# Fitting a minibinder to a DUF2442 domain

A tryptophan sits on a β-strand of the target, a DUF2442 domain-containing protein from the Terrabacteria group, in a site that mixes aromatic rings with acidic side chains. Its partner here is a 92-residue minibinder.

Target sequence: MSSSIVHHPNSPPKATSARVSDEHLVVVLADGRELTVPLAWFDWLASAAPAQRVDLEIVEGGHGIWWPSLDDGLSVAGLMGVSEGD

Starting binder sequence: SRRELAERIREAFRSAGDEDSVRREVKEILRRALREGALDSLSEEEFQRIFASLDGRPILLRIRRGPDYLQVFFHARGRPGTRFFFVDAEEQ

Folding the sequences together gives this model.
Amino acid sequence: MSSSIVHHPNSPPKATSARVSDEHLVVVLADGRELTVPLAWFDWLASAAPAQRVDLEIVEGGHGIWWPSLDDGLSVAGLMGVSEGD
Amino acid sequence: SRRELAERIREAFRSAGDEDSVRREVKEILRRALREGALDSLSEEEFQRIFASLDGRPILLRIRRGPDYLQVFFHARGRPGTRFFFVDAEEQ
């Protein structure tokens, strides 16, 4: 697959859902991809109680993942390595 | 004042022992600024200029202004992902 087909420089990544296991965060993207990252990358999330970790919601039209009981979230673009200061 | 706000945030970066302490201090600094109306008259360009001077820290801070809250993006350089939280003048 050439990069011109899979690269949409003006298309921001959007999440439709996410889930947390004991070791991973899995984010389902609107374009059909799944992103899996180690929970250990985020000490504040990994150290939280399991019930708090699974209590999440997709916010900002798919751009953020929010954990109400932790008062913190993760940027979906940030999870995909999209830098804001390229 | 604008200068005082940026200076207090820089001091939080210098004095904090960990990310959670920085988060807590920045959140309180910004909540107070919202309650006092310190940001009300700023254009978006002026608002972003205050926080652009925080570049080059081990933690990159970017702030998006909402109608009655701030969304604070908090990224440790060299680490994956970008954490964010909300700051609201009414929160206690």

All structures and outcomes below come from a predictive model rather than measurement, and real binding may differ.

At the start, binder T82 and F84 make backbone hydrogen bonds to target S75 and G73, respectively. Binder F84 and F86 lie against that tryptophan, W66, while binder R23, K27 and R83 meet the target's acidic pair, D71 and D72. Each trial mutates the incumbent, the best design so far, and is compared with it. Mutations carry forward only when the variant scores above the incumbent.

## Trial 1: F73H, R83L, E91D

Together, F73H, R83L and E91D are predicted to be very damaging. In the incumbent, binder F73 rests on target S75, and binder R83 lies against target W44 while pairing with D72. Leucine cannot make that salt bridge, and aspartate retains a negative charge at a position near target D71. The variant has no reliable placement, so its contacts are unknown.

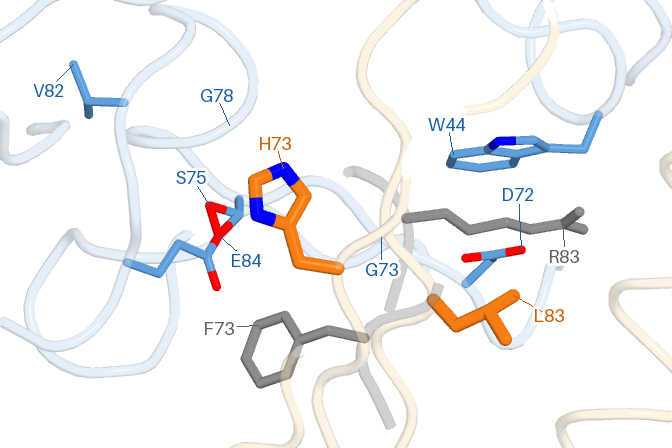
R83L and F73H near target W44, D72 and S75, with old side chains gray, new ones orange and target residues blue. In every panel, a dashed line is a polar contact in that particular model; the description keeps to bonds found in a majority of the models.

## Trial 2: Q71M, R79K, R83E

The Q71M, R79K and R83E variant scores far below the incumbent, and its position is uncertain. Methionine lacks the amide that hydrogen-bonds binder Q71 to target E60, and glutamate would face a like charge at target D72. Binder R79 only grazes target W41 to begin with.

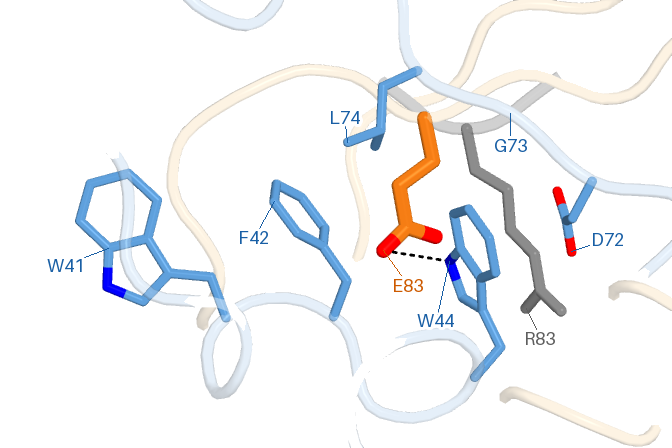
R83E beside target W44 and D72.

## Trial 3: R83E, F84I, F86Q

Combining R83E, F84I and F86Q is expected to hurt badly. Besides reversing a charge, it removes the binder rings that cover target W66. No dependable complex emerges, plausibly because packing and charge pairing suffer together.

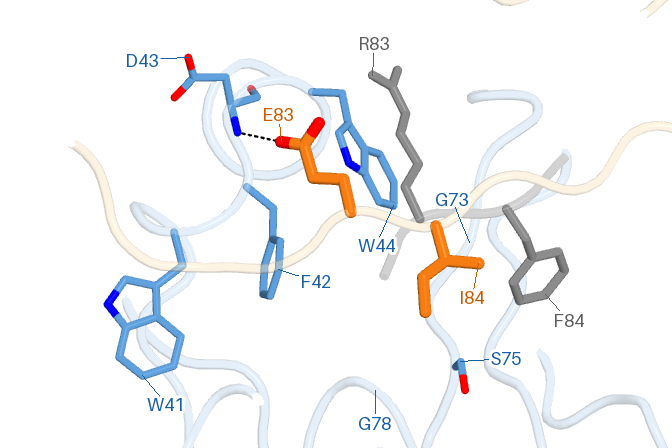
F84I and R83E with target W44, G73 and S75.

## Trial 4: R62N, R79I, F84V

With R62N, R79I and F84V, the design scores far below the incumbent. Binder F84 spans target G64, W66 and G73 through S75, a surface probably too broad for valine. Asparagine also lacks the charge that pairs binder R62 with target E84. The new contacts cannot be assigned.

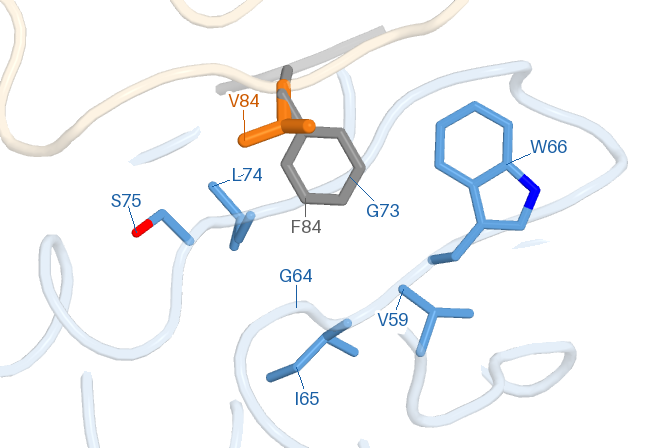
F84V laid onto the earlier design's pose, among target G64, W66 and L74.

## Trial 5: R83N, F84Y, F86Y

R83N, F84Y and F86Y are predicted to be severely damaging, leaving no trustworthy arrangement. Tyrosines preserve the rings that meet target W66, but add hydroxyls that can be costly to bury. Losing the arginine opposite target D72 could equally explain the result.

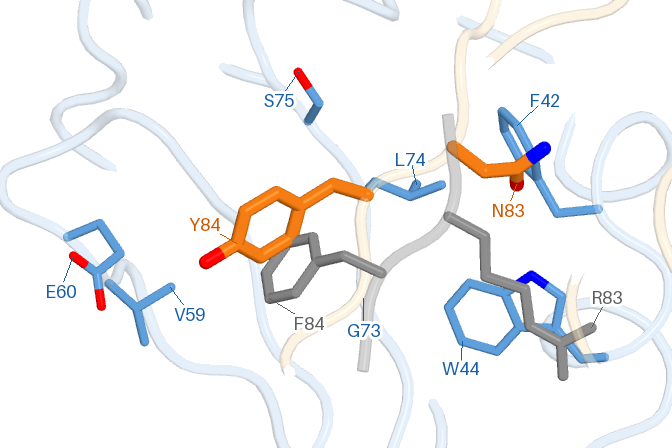
F84Y and R83N near target W44, V59 and L74.

## Trial 6: Q71M, R83E, F84M

The set Q71M, R83E and F84M is expected to hurt greatly. Methionine offers neither glutamine's hydrogen bond to target E60 nor a flat face for target W66, and glutamate may repel target D72. These are inferences, since the model cannot place the variant confidently.

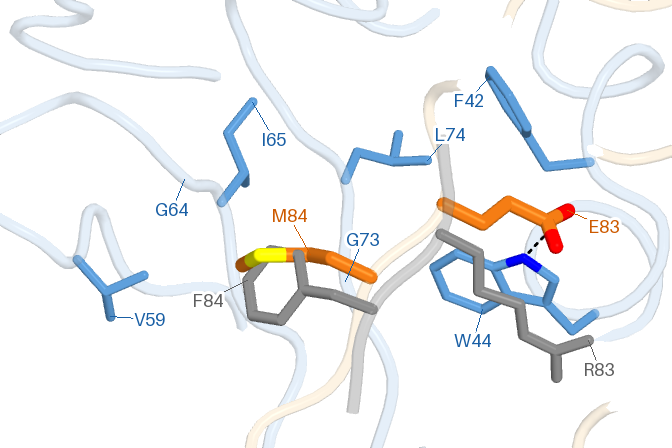
F84M and R83E with target W44, G64 and L74.

## Trial 7: K27M, Q71I

Pairing K27M with Q71I gives a design that scores far below the incumbent. Binder K27 forms a salt bridge with target D71, and binder Q71 a hydrogen bond with target E60. Nonpolar replacements may deprive those acids of partners, although the new geometry is unresolved.

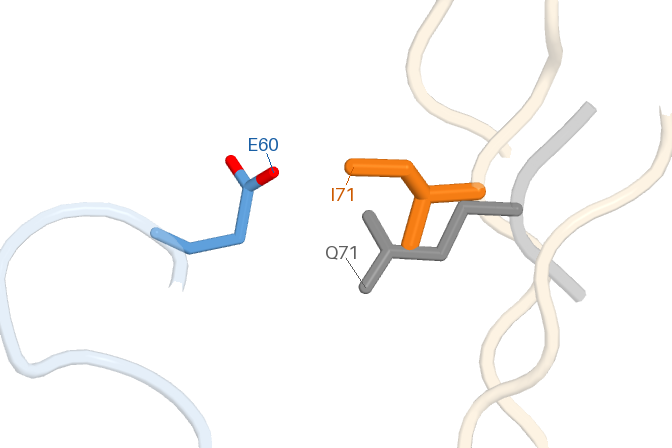
Q71I beside target E60.

## Trial 8: R62K, Q71F, G81R

R62K, Q71F and G81R are predicted to be highly damaging, and the binder's placement becomes doubtful. Lysine keeps the charge facing target E84, but phenylalanine cannot reproduce the hydrogen bond to target E60. Binder G81 brushes target F42 and G78, where arginine may be hard to accommodate.

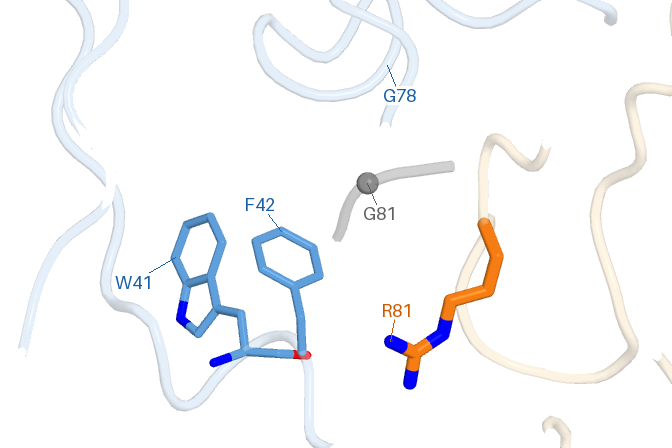
G81R laid onto the earlier design's pose, near target W41, F42 and G78.

## Trial 9: G81V, T82S

The loop mutations G81V and T82S score far below the incumbent. Valine gains packing against target F42, L74, G78 and L79. Serine keeps the backbone bond to target S75 and trades packing there for a hydrogen bond to target E84. Meanwhile, binder R83 stops packing against target D72, and binder F84 against target S75. The new loop contacts may come at the expense of the adjoining strand's fit.

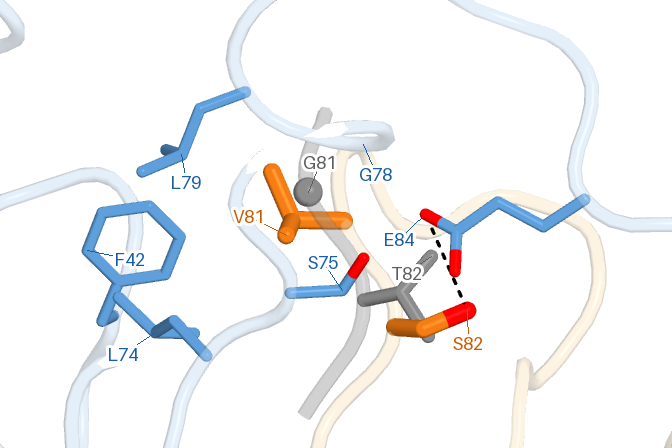
T82S and G81V among target F42, S75, L79 and E84.

## Trial 10: R23M, R62Y

R23M with R62Y is expected to hurt. Binder R23 reaches from a helix to form salt bridges with target D71 and D72 and a hydrogen bond to the D71 backbone; methionine merely skims D72. Tyrosine gives up the salt bridge to target E84 and finds no lasting contact. Uncompensated loss of polar interactions is the likely cost.

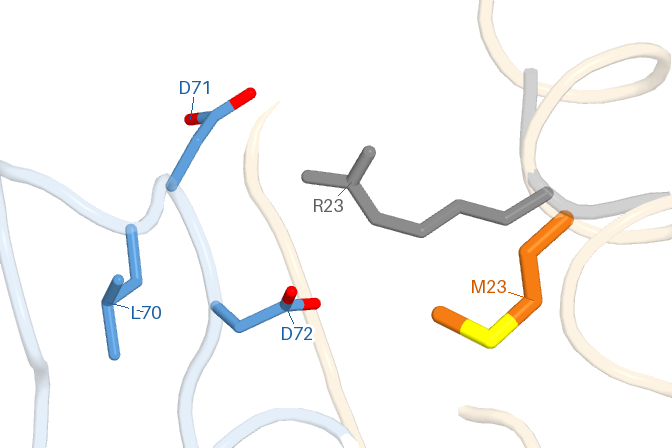
R23M beside target L70, D71 and D72.

## Trial 11: R23Y, F73N, R83Y

Introducing R23Y, F73N and R83Y is predicted to be very damaging. The arginines facing target D72 become neutral rings, while the ring against target S75 becomes a small amide. No reliable complex is predicted, perhaps because the acidic patch loses much of its countercharge.

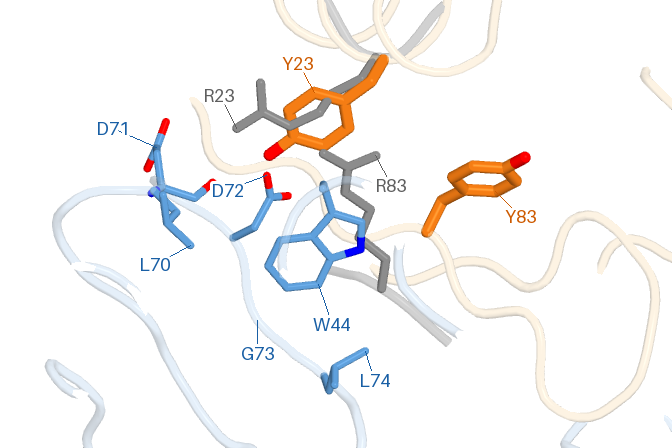
R23Y and R83Y laid onto the earlier design's pose, near target W44, D71 and D72.

## Trial 12: R62N, F85H

The R62N and F85H variant scores far below the incumbent, with no settled placement. Asparagine cannot keep the salt bridge to target E84, while binder F85 has only glancing contact with target W66, D71 and D72. These contacts do not readily explain so large a drop.

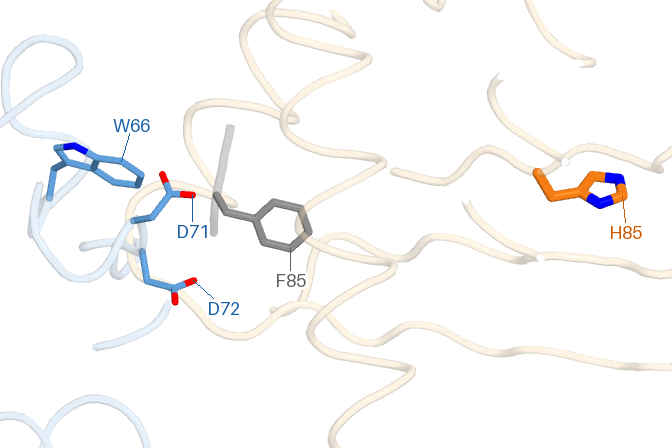
F85H laid onto the earlier design's pose, near target W66, D71 and D72.

## Trial 13: R62L, R79Q

R62L and R79Q are expected to help, and both enter the new incumbent. Leucine replaces the salt bridge to target E84 with packing against the same residue, while glutamine makes no persistent contact. Elsewhere, binder F47 settles against target E84, and binder R49 against target G85, hydrogen-bonding to its backbone. Glutamate has a nonpolar stem as well as a charged tip, so leucine may help this target loop nestle in, though neither mutation is tested alone.

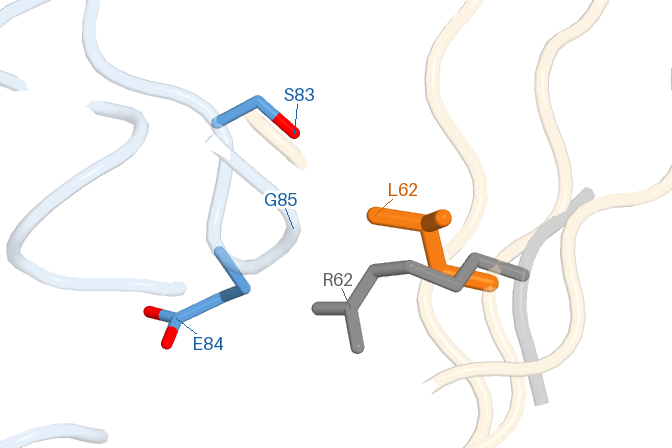
R62L beside target S83, E84 and G85.

## Trial 14: D20R, G66S, Q79A

D20R, G66S and Q79A are predicted to be advantageous, and all carry forward. None of these positions holds a steady target contact before or after, and binder R49 and R83 lose packing against target G85 and D72, respectively. The contacts do not explain the gain, although a more positive binder may suit this acidic site.

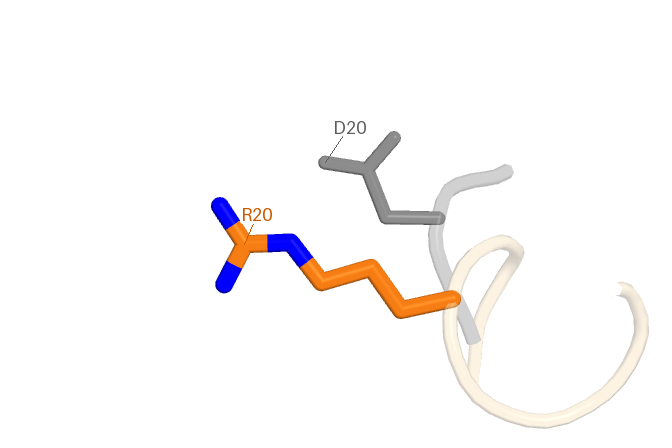
D20R, with no target residue close enough to draw.

## Trial 15: R49H, G81K

With R49H and G81K, the design scores below the incumbent. Histidine loses arginine's hydrogen bond to the target G85 backbone and its salt bridge to target D86, perhaps for lack of reach and charge. Lysine only grazes target S75 and G78. Binder T82 gains packing against target G78 and L79, but binder F73 and F84 lose theirs against target S75 and V59, respectively.

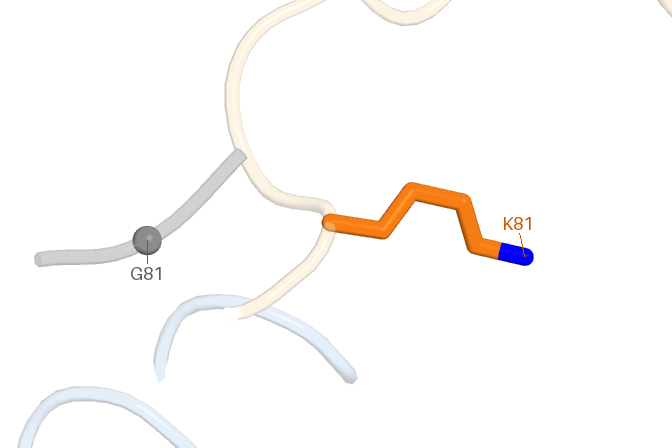
G81K with the old binder laid onto the new pose and no target residue close enough to draw.

## Trial 16: R23K, Y69F

R23K and Y69F are expected to hurt substantially. Lysine keeps the salt bridges to target D71 and D72 and adds a hydrogen bond to the target L70 backbone. Phenylalanine lacks the hydroxyl that links binder Y69 to target E60. Binder Q71, F73 and F84 also lose packing against target E60, S75 and V59, respectively. A looser fit around E60 may be responsible, but the mutations' effects cannot be separated.

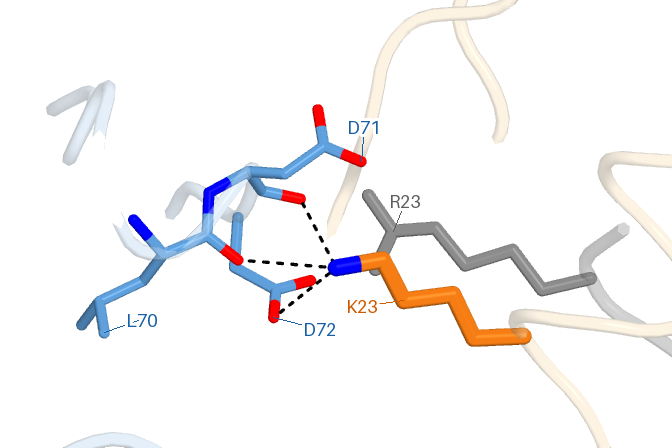
R23K beside target L70, D71 and D72.

## Trial 17: F47L, R83E, F86Y

The combination F47L, R83E and F86Y is predicted to be strongly damaging. Leucine loses contact with target E84 and G85. Glutamate lies against target W44 and hydrogen-bonds to it, but brings a like charge near target D72. Target E60 gains bonds to binder Y86 and R65 while losing those to R64 and Y69, and binder R49 loses its salt bridge to target D86. Repulsion and lost contacts probably outweigh the additions.

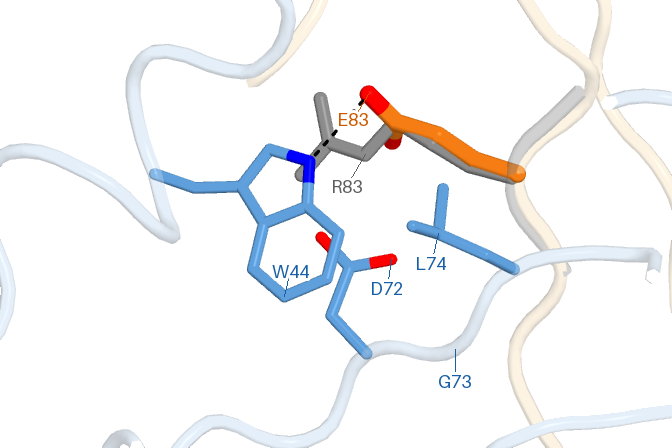
R83E with target W44, D72, G73 and L74.

## Trial 18: F47Q, Q71T, R83M

F47Q, Q71T and R83M score far below the incumbent, and the binder sits differently on the target. Glutamine loses the packing against target E84 and G85, and threonine that against target E60. Methionine leaves target W44 and D72 and just brushes I5 and V6. Weakening several anchors together may permit this shift.

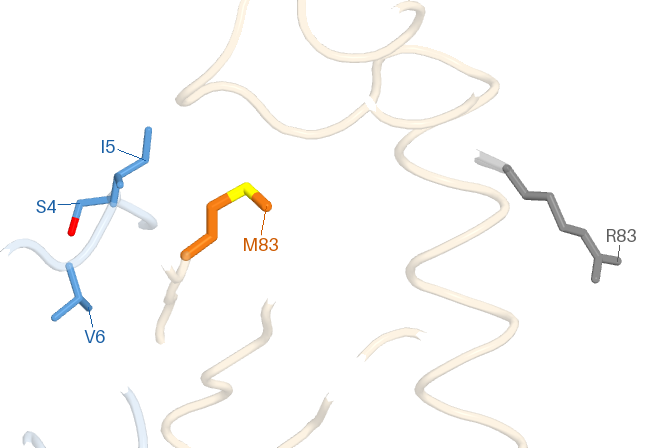
R83M with the old binder laid onto the new pose, near target S4, I5 and V6.

## What this target wants

The best design comes from trial 14 and scores far above the start, with a confidently predicted interface. It carries D20R, R62L, G66S and R79A, the last by way of glutamine.

Final binder sequence: SRRELAERIREAFRSAGDERSVRREVKEILRRALREGALDSLSEEEFQRIFASLDGRPILLLIRRSPDYLQVFFHARGAPGTRFFFVDAEEQ

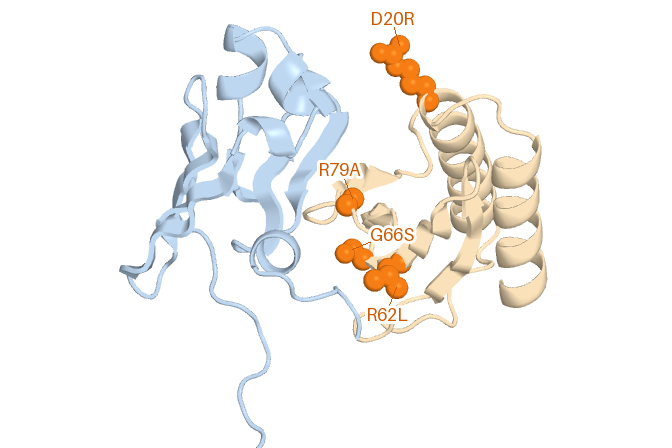
The whole final complex, with the target pale blue, the binder pale orange and side chains that differ from the start as orange spheres.

The predictions favor a binder whose backbone, at T82 and F84, pairs with the target strand at S75 and G73. Phenylalanines at binder positions 84 and 86 cover target W66, while binder F73 rests on target S75 and binder P80 on target W41. Around this core, the predictions favor positive side chains at binder R23, K27 and R83 for target D71 and D72, with R83 also lying against target W44. Target E60 is best served by the charged and polar binder residues R64, Y69 and Q71. The target loop from E84 to D86 suits nonpolar packing from binder F47 and L62, together with the long, charged reach of R49.

The predictions disfavor neutralizing or reversing binder R83, replacing F84, enlarging G81, or stripping polar partners from target E60 and D71. Because every trial combines mutations, these preferences remain inferences for any single position. Across the trials, new contacts tend not to pay when they come with the loss of established ones along the paired strand.